Substitutions in a minibinder against a Wallemia COX assembly protein

The starting design was a 67-residue minibinder modelled with two helices against its target, the COX assembly mitochondrial protein from Wallemia. Every structure and every change in binding described here was a computational prediction, untested by experiment.

Target sequence: MRILSRREDEEIVKQHKQLGLQHCHHLVQQFAECTTNRTISVLWACRKPHKELNSCLAQFNSEEALDAAKEEYLKKRDF

Starting binder sequence: SIMAFLKEQLPFLKAEFPLNVPVAEYLIELSGGKTKAFYEEEIRRKAEGLQEFEAFVQEAEAQGVDQ

Predicted structure:
């Protein structure tokens, strides 16, 4: 059994979510460009980029994905 | 009605703003800090726009414009 400190756990979750944004970078750019200088018009203009980005990020934000990232960290640390 | 349609869109707007913050942080970091002021202003403007939209919908409902 492997044990993470509270700080290690928080840092891994943060880094893993940032990796998700890097993986989904193209969709992040699409989303950011669509929402830039928009307020109310995002209601109809940016629904598709919003959905696509969230779908992409769901791979990284699930508990299964985060648990897998923690296992990989422990594997490297304890080698 | 138009007002009912606009009211249904509030959850989408509110869900978008939590995503905007981590997206902005990622893009700021990618630029090495160069875009910090730009994205901080964008976040401020979007929060202000959401508040204005919510107030508009609430005021219209109170006045009975939803017909």
């Amino acid at each position: 059994m492997r044990i993470l400190s509270r700080r290690e756990d928080e840092e891994i979750v943060k880094q893993h979510k940032q990796l998700g944004l890097q993986h989904c970078h193209h969709l992040v750019q699409q989303f950011a460009e669509c929402t830039t200088n928009r307020t109310i018009s995002v209601l109809w203009a940016c629904r598709k980029p919003h959905k696509e980005l969230n779908s992409c990020l769901a791979q990284f934000n699930s508990e299964e994905a985060l648990d897998a990232a923690k296992e990989e960290y422990l594997k490297k640390r304890d080698f | 009605s138009i007002m009912a349609f606009l009211k249904e869109q509030l959850p989408f707007l509110k869900a978008e703003f939590p995503l905007n913050v981590p997206v902005a942080e990622y893009l700021i970091e990618l630029s090495g800090g160069k875009t910090k002021a730009f994205y901080e202003e964008e976040i401020r403007r979007k929060a202000e726009g959401l508040q204005e939209f919510e107030a508009f919908v609430q005021e219209a409902e109170a006045q009975g414009v939803d017909q």

Along the binder's first helix, Gln9, Phe12 and Leu13 gathered around target Leu43, while Leu19, Asn20 and Val23 met target Phe31, and Tyr26 lay against target Leu21, Gln22, His25 and Val28. From the second helix, Phe38, Glu42 and Lys46 reached target Thr35 and the loop that follows it.

Round 1 changed binder glutamine 9 to tryptophan and glutamate 42 to histidine. The calculation disfavored the pair, leaving the starting design as the baseline. Gln9 had hydrogen-bonded to target Arg47, and Glu42 to the backbone of target Asn37. The variant could not be placed reliably, so the loss of those bonds was only a possible explanation.

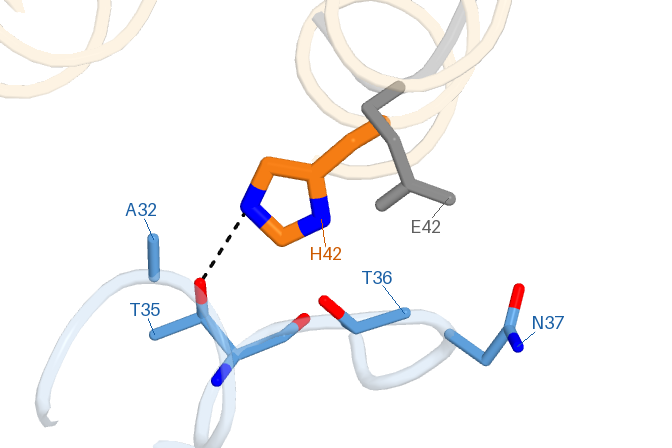
Glutamate 42 to histidine near target Thr36 and Asn37, with the old side chain gray, the new one orange and target residues blue. The close-ups each come from a single predicted structure, whose polar contacts are dashed; a bond that most other predictions lack is treated as absent in the text.

Round 2, leucine 19 to serine with glutamate 42 to threonine, was disfavored. No dependable binding geometry emerged. Leu19 had rested on target Phe31 and Leu53, a hydrophobic surface that a small polar serine would probably cover poorly, though the shorter side chain at 42 may also have mattered.

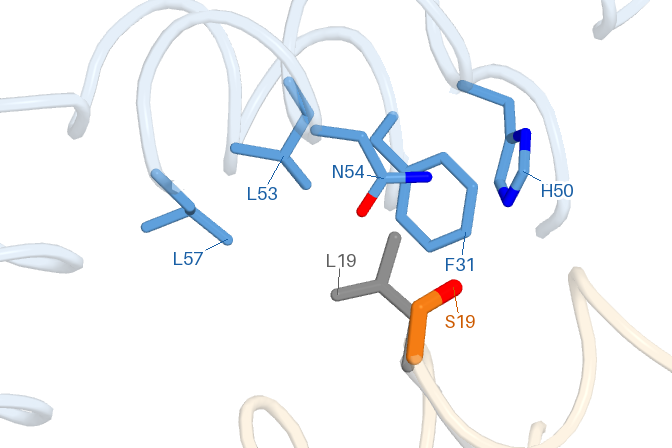
Leucine 19 to serine, overlaid on the earlier pose, near target Phe31 and Leu53.

In round 3, glutamine 9 to alanine and leucine 27 to valine were disfavored together. Both shortened a contacting side chain, the first facing target Leu43 and Arg47 and the second target Val28. Lost reach was a plausible cause, but the variant's placement was uncertain.

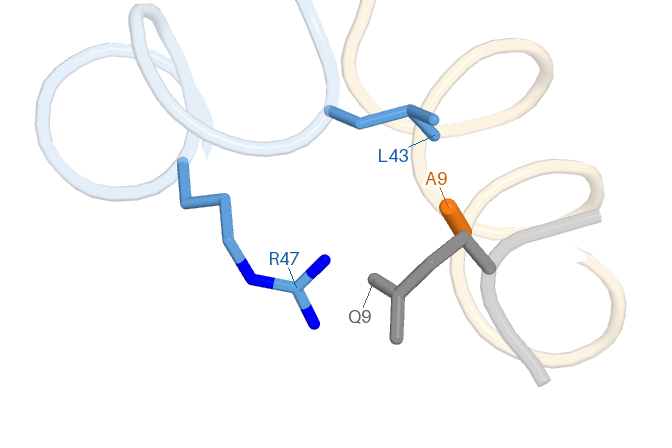
Glutamine 9 to alanine, overlaid on the earlier pose, near target Leu43 and Arg47.

Round 4 combined leucine 19 to isoleucine with arginine 45 to tryptophan, which the calculation disfavored. Isoleucine branches closer to the backbone and might fit target Phe31 and Leu53 less well. Tryptophan added bulk where Arg45 had only grazed target Asn37 and Thr39. The model was too uncertain to support either explanation.

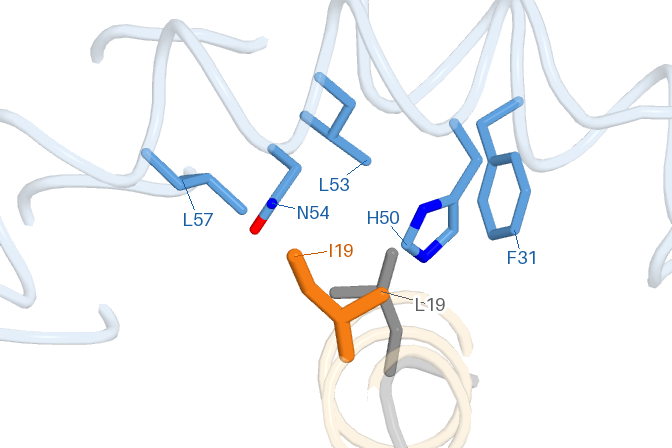
Leucine 19 to isoleucine beside target Phe31, His50 and Leu53.

Round 5 changed asparagine 20 to phenylalanine and glutamine 58 to lysine. The pair was favored and became the baseline. Phe20 lay against target Phe31 as Asn20 had, presumably giving that ring a better nonpolar partner. Binder Phe12 also gained contact with target Val42, and binder Leu19 with target His50. Position 58 stayed clear of the target, making Phe20 the likelier contributor, although it was not tested alone.

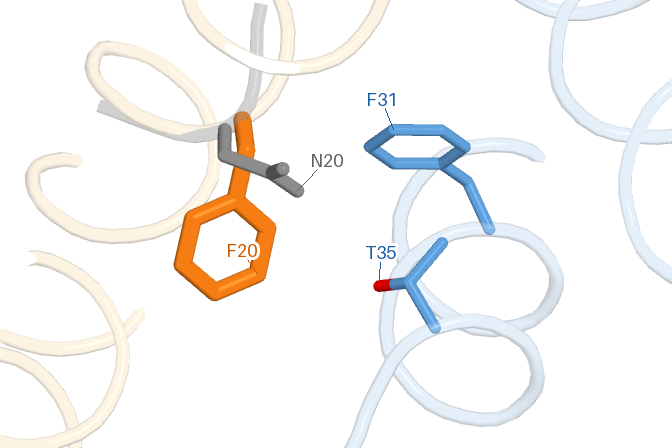
Asparagine 20 to phenylalanine beside target Phe31 and Thr35.

Round 6 brought leucine 19 to glycine and lysine 46 to arginine, and was strongly disfavored. The complex could not be modelled with confidence. Glycine removed the side chain covering target Phe31, His50 and Leu53, and may have loosened the helix. Arginine could also have disturbed the hydrogen bond from Lys46 to the backbone of target Thr35.

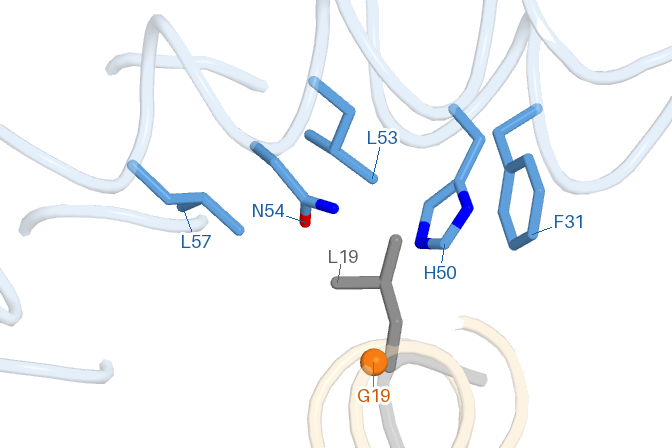
Leucine 19 to glycine beside target Phe31, His50 and Leu53.

Phenylalanine 20 to tyrosine and tyrosine 26 to serine followed in round 7, and the calculation disfavored them by a wide margin. With no trustworthy pose, the reasons were inferred. Serine was probably too small to span target Leu21, Gln22, His25 and Val28, and the new hydroxyl at 20 may have been unwelcome beside target Phe31.

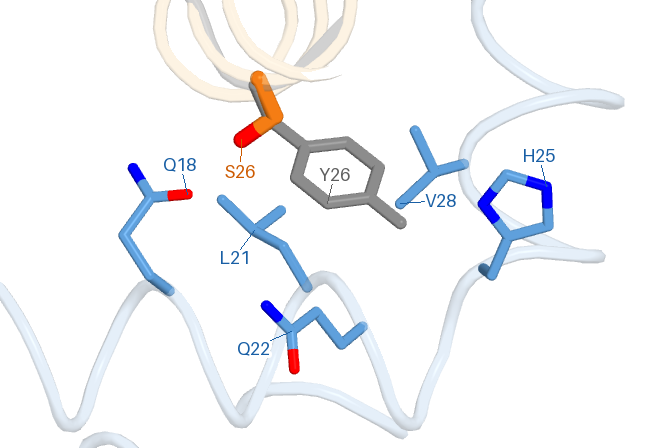
Tyrosine 26 to serine, overlaid on the earlier pose, near target Leu21, Gln22, His25 and Val28.

Round 8 paired leucine 30 to threonine with glutamate 42 to histidine. The calculation was essentially indifferent, and the baseline stood. His42 kept the contact with target Thr36 and added hydrogen bonds to its backbone and to target Asn37, while position 30 lost a faint touch on target His25. Histidine's acceptability here cast suspicion on Trp9 in round 1, although the baselines differed.

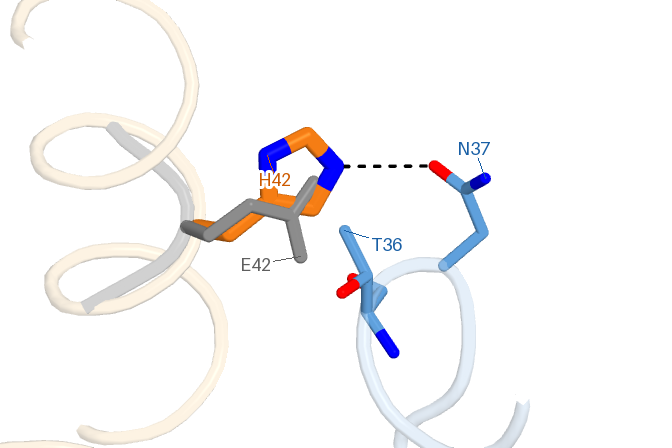
Glutamate 42 to histidine beside target Thr36 and Asn37.

Round 9 changed proline 18 to arginine and glutamate 42 to glutamine. Strongly favored, both were carried forward. In the baseline, Glu42 had merely leaned on target Thr36, whereas Gln42 hydrogen-bonded to the backbone and side chain of target Asn37. An amide can both donate and accept, which may suit this loop. Binder Arg45 also bonded to target Asn37, and binder Leu13 reached target Ile40. Arg18 made no lasting contact, but removing a proline could have steadied the first helix.

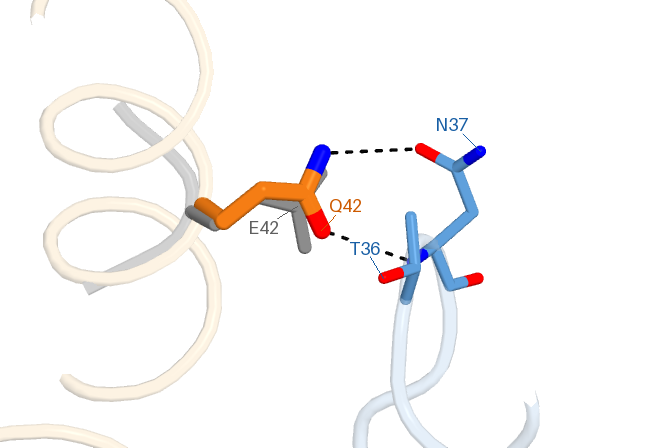
Glutamate 42 to glutamine beside target Thr36 and Asn37.

In round 10, leucine 13 to isoleucine and tyrosine 26 to isoleucine were heavily disfavored. The variant had no reliable placement. Ile26 could supply neither tyrosine's broad ring nor its hydrogen bond to target His25, and altered branching at 13 may have spoiled the fit against target Ile40 and Leu43.

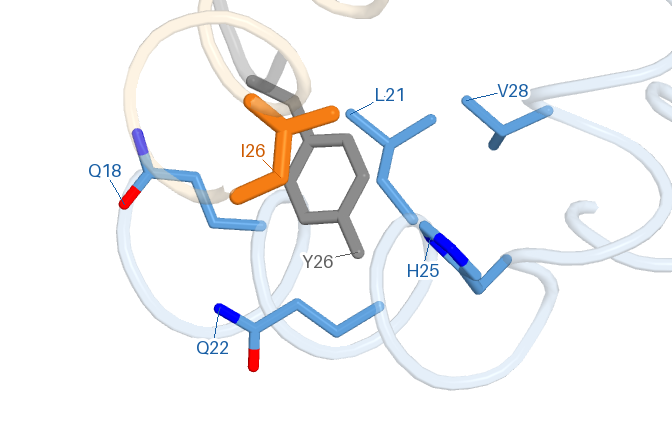
Tyrosine 26 to isoleucine beside target Leu21, Gez22, His25 and Val28.

Round 11, alanine 15 to valine with arginine 45 to tyrosine, came out about level and was not kept. Position 15 still only brushed target His50. Tyr45 exchanged a hydrogen bond to target Asn37 for packing along Asn37, Arg38 and Thr39, while binder Phe12 lost contact with target Val42, Leu43 and Arg47. The gains and losses may have cancelled.

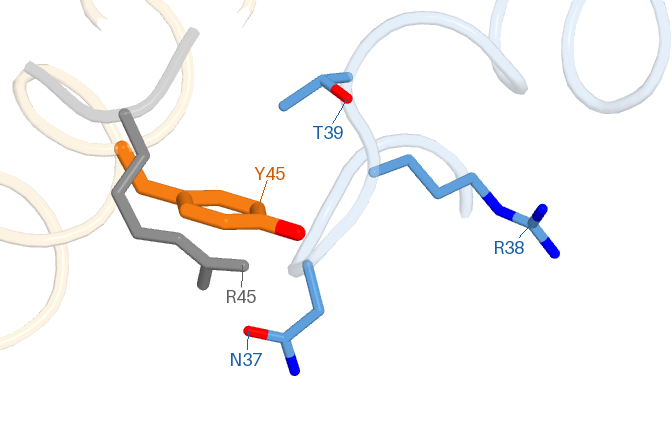
Arginine 45 to tyrosine beside target Asn37, Arg38 and Thr39.

Round 12 changed glutamate 16 to arginine and tyrosine 26 to threonine. The calculation strongly disfavored this variant and left its pose unresolved. Glu16 had fitted among target Phe31, Thr35, Val42 and His50, where a long, positive arginine might be crowded. Losing the Tyr26 ring was another plausible cause.

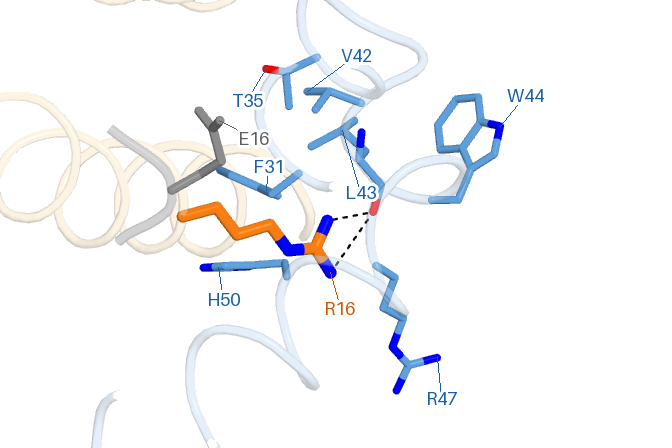
Glutamate 16 to arginine near target Phe31, Val42, Arg47 and His50.

Round 13 introduced glutamate 16 to aspartate and proline 22 to glutamate, which were favored and entered the baseline. The shorter Asp16 gave up target Thr35 but stayed against Phe31, Val42 and His50, now with a hydrogen bond to that histidine. Where Pro22 had skimmed target Leu21, Glu22 formed a salt bridge with target Lys17. Either polar contact could have helped, as could removing a helical proline.

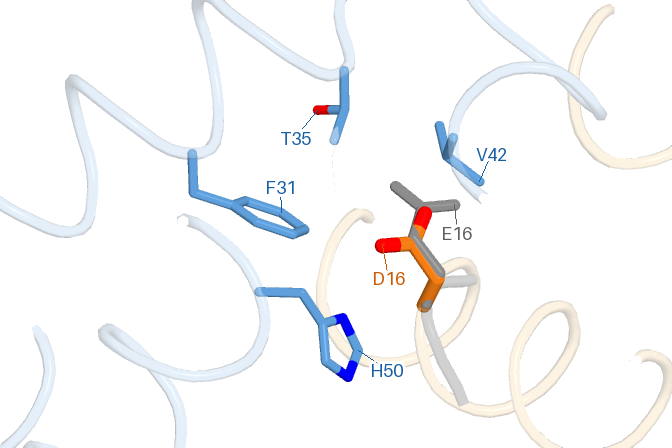
Glutamate 16 to aspartate beside target Phe31, Thr35, Val42 and His50.

In round 14, tyrosine 26 to tryptophan and phenylalanine 53 to isoleucine were disfavored. Trp26 covered the same target residues as tyrosine but lacked its hydrogen bond to His25, and Ile53 still met target Ile40. Binder Phe5 gained contact with target Leu43, while binder Asp16 lost its packing against target His50. The larger ring may have fitted less precisely, though the smaller residue at 53 could have shared the blame.

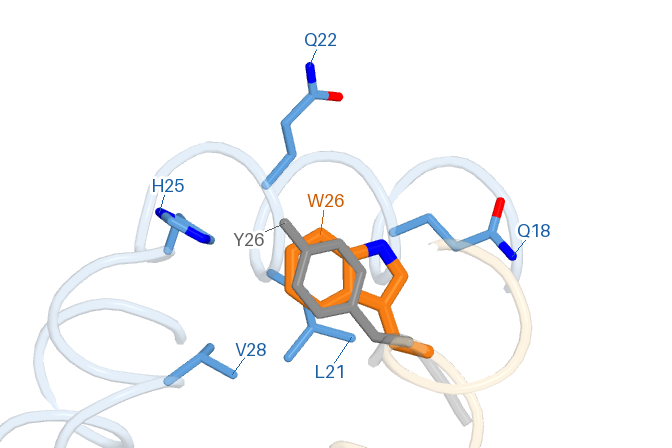
Tyrosine 26 to tryptophan beside target Leu21, Gln22, His25 and Val28.

Round 15 changed proline 11 to glutamate and glycine 49 to alanine. The calculation favored the pair, making it the new baseline. Alanine's methyl group settled against target Thr39 and Ile40, which glycine had scarcely reached, while position 11 remained outside the interface. Binder Glu8 gained a salt bridge with target Arg47, and binder Lys46 lost its packing against target Thr35. Both substitutions replaced poor helix formers, so helix stability may have contributed.

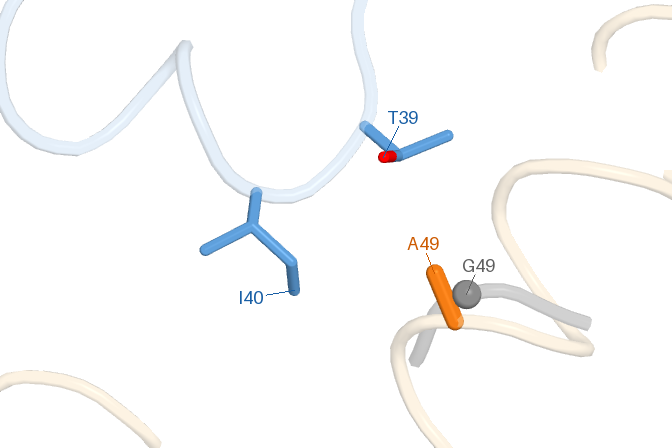
Glycine 49 to alanine beside target Thr39 and Ile40.

Phenylalanine 12 to valine and lysine 46 to isoleucine, in round 16, were strongly disfavored. Phe12 had spanned target Val42, Leu43, Arg47 and His50, whereas valine only grazed Arg47. Ile46 touched target Val42 but could not reproduce lysine's hydrogen bonds to the backbone of target Thr35 and Arg38. Binder Glu8, Gln9 and Leu13 also lost contacts, and new packing between binder Arg45 and target Thr39 apparently did not compensate.

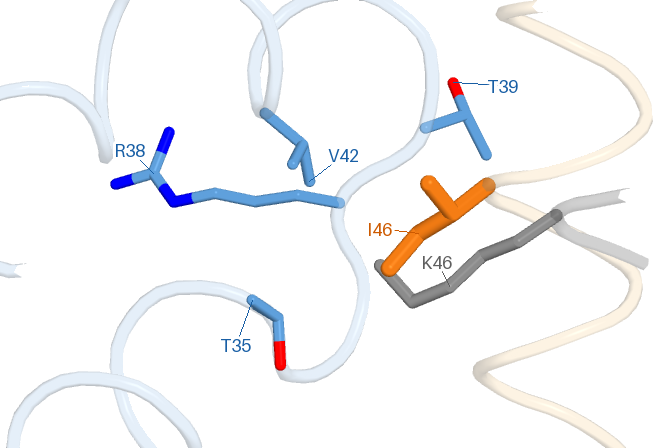
Lysine 46 to isoleucine beside target Thr35, Arg38, Thr39 and Val42.

Round 17 changed leucine 27 to aspartate and leucine 30 to valine. The calculation showed no clear preference, so the baseline was retained. Neither new residue engaged the target, Leu27's contact with target Val28 disappeared, and binder Tyr26 lost its hold on target His25 and Val28. The contacts did not explain why this cost so little.

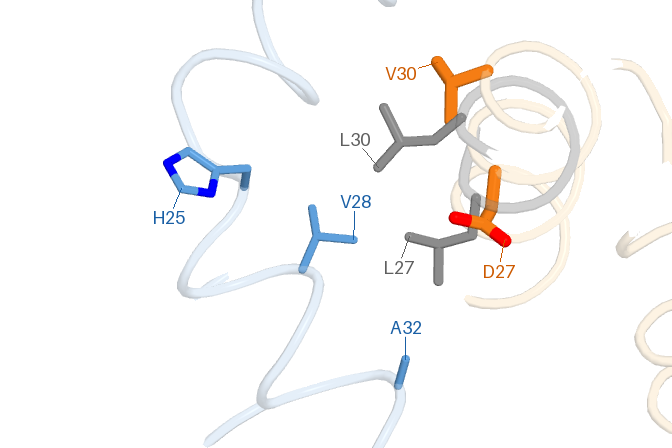
Leucine 27 to aspartate and leucine 30 to valine near target His25, Val28 and Ala32.

The best design overall came from round 15, and the calculation favored it strongly over the start. It carried Glu11, Asp16, Arg18, Phe20, Glu22, Gln42, Ala49 and Lys58.

Final binder sequence: SIMAFLKEQLEFLKADFRLFVEVAEYLIELSGGKTKAFYEEQIRRKAEALQEFEAFVKEAEAQGVDQ

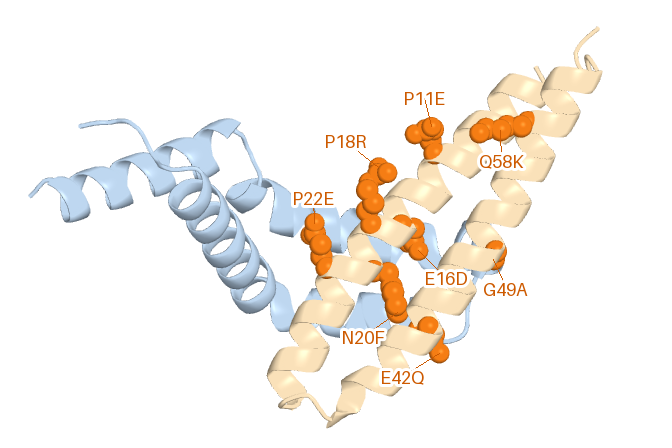
The final complex, with the target pale blue, the binder pale orange and side chains that differ from the start as orange spheres.

Against this target, the predictions favored a first helix with a substantial hydrophobic face: Phe12 and Leu13 around target Leu43, Leu19, Phe20 and Val23 around target Phe31, and Tyr26 beside target His25. Polar partners complemented it, with binder Glu8 and Gln9 at target Arg47, a short acid at 16 for target His50, and Glu22 at target Lys17. On the second helix, they favored hydrogen bonds from Gln42 and Lys46 to the target loop, and alanine at 49 against target Thr39 and Ile40.

Because substitutions came in pairs, each positional preference remained an inference. The predictions argued for avoiding prolines within the first helix, replacements for Leu19 or Tyr26, and small or nonpolar residues that gave up the Phe12 ring or the Lys46 hydrogen bonds.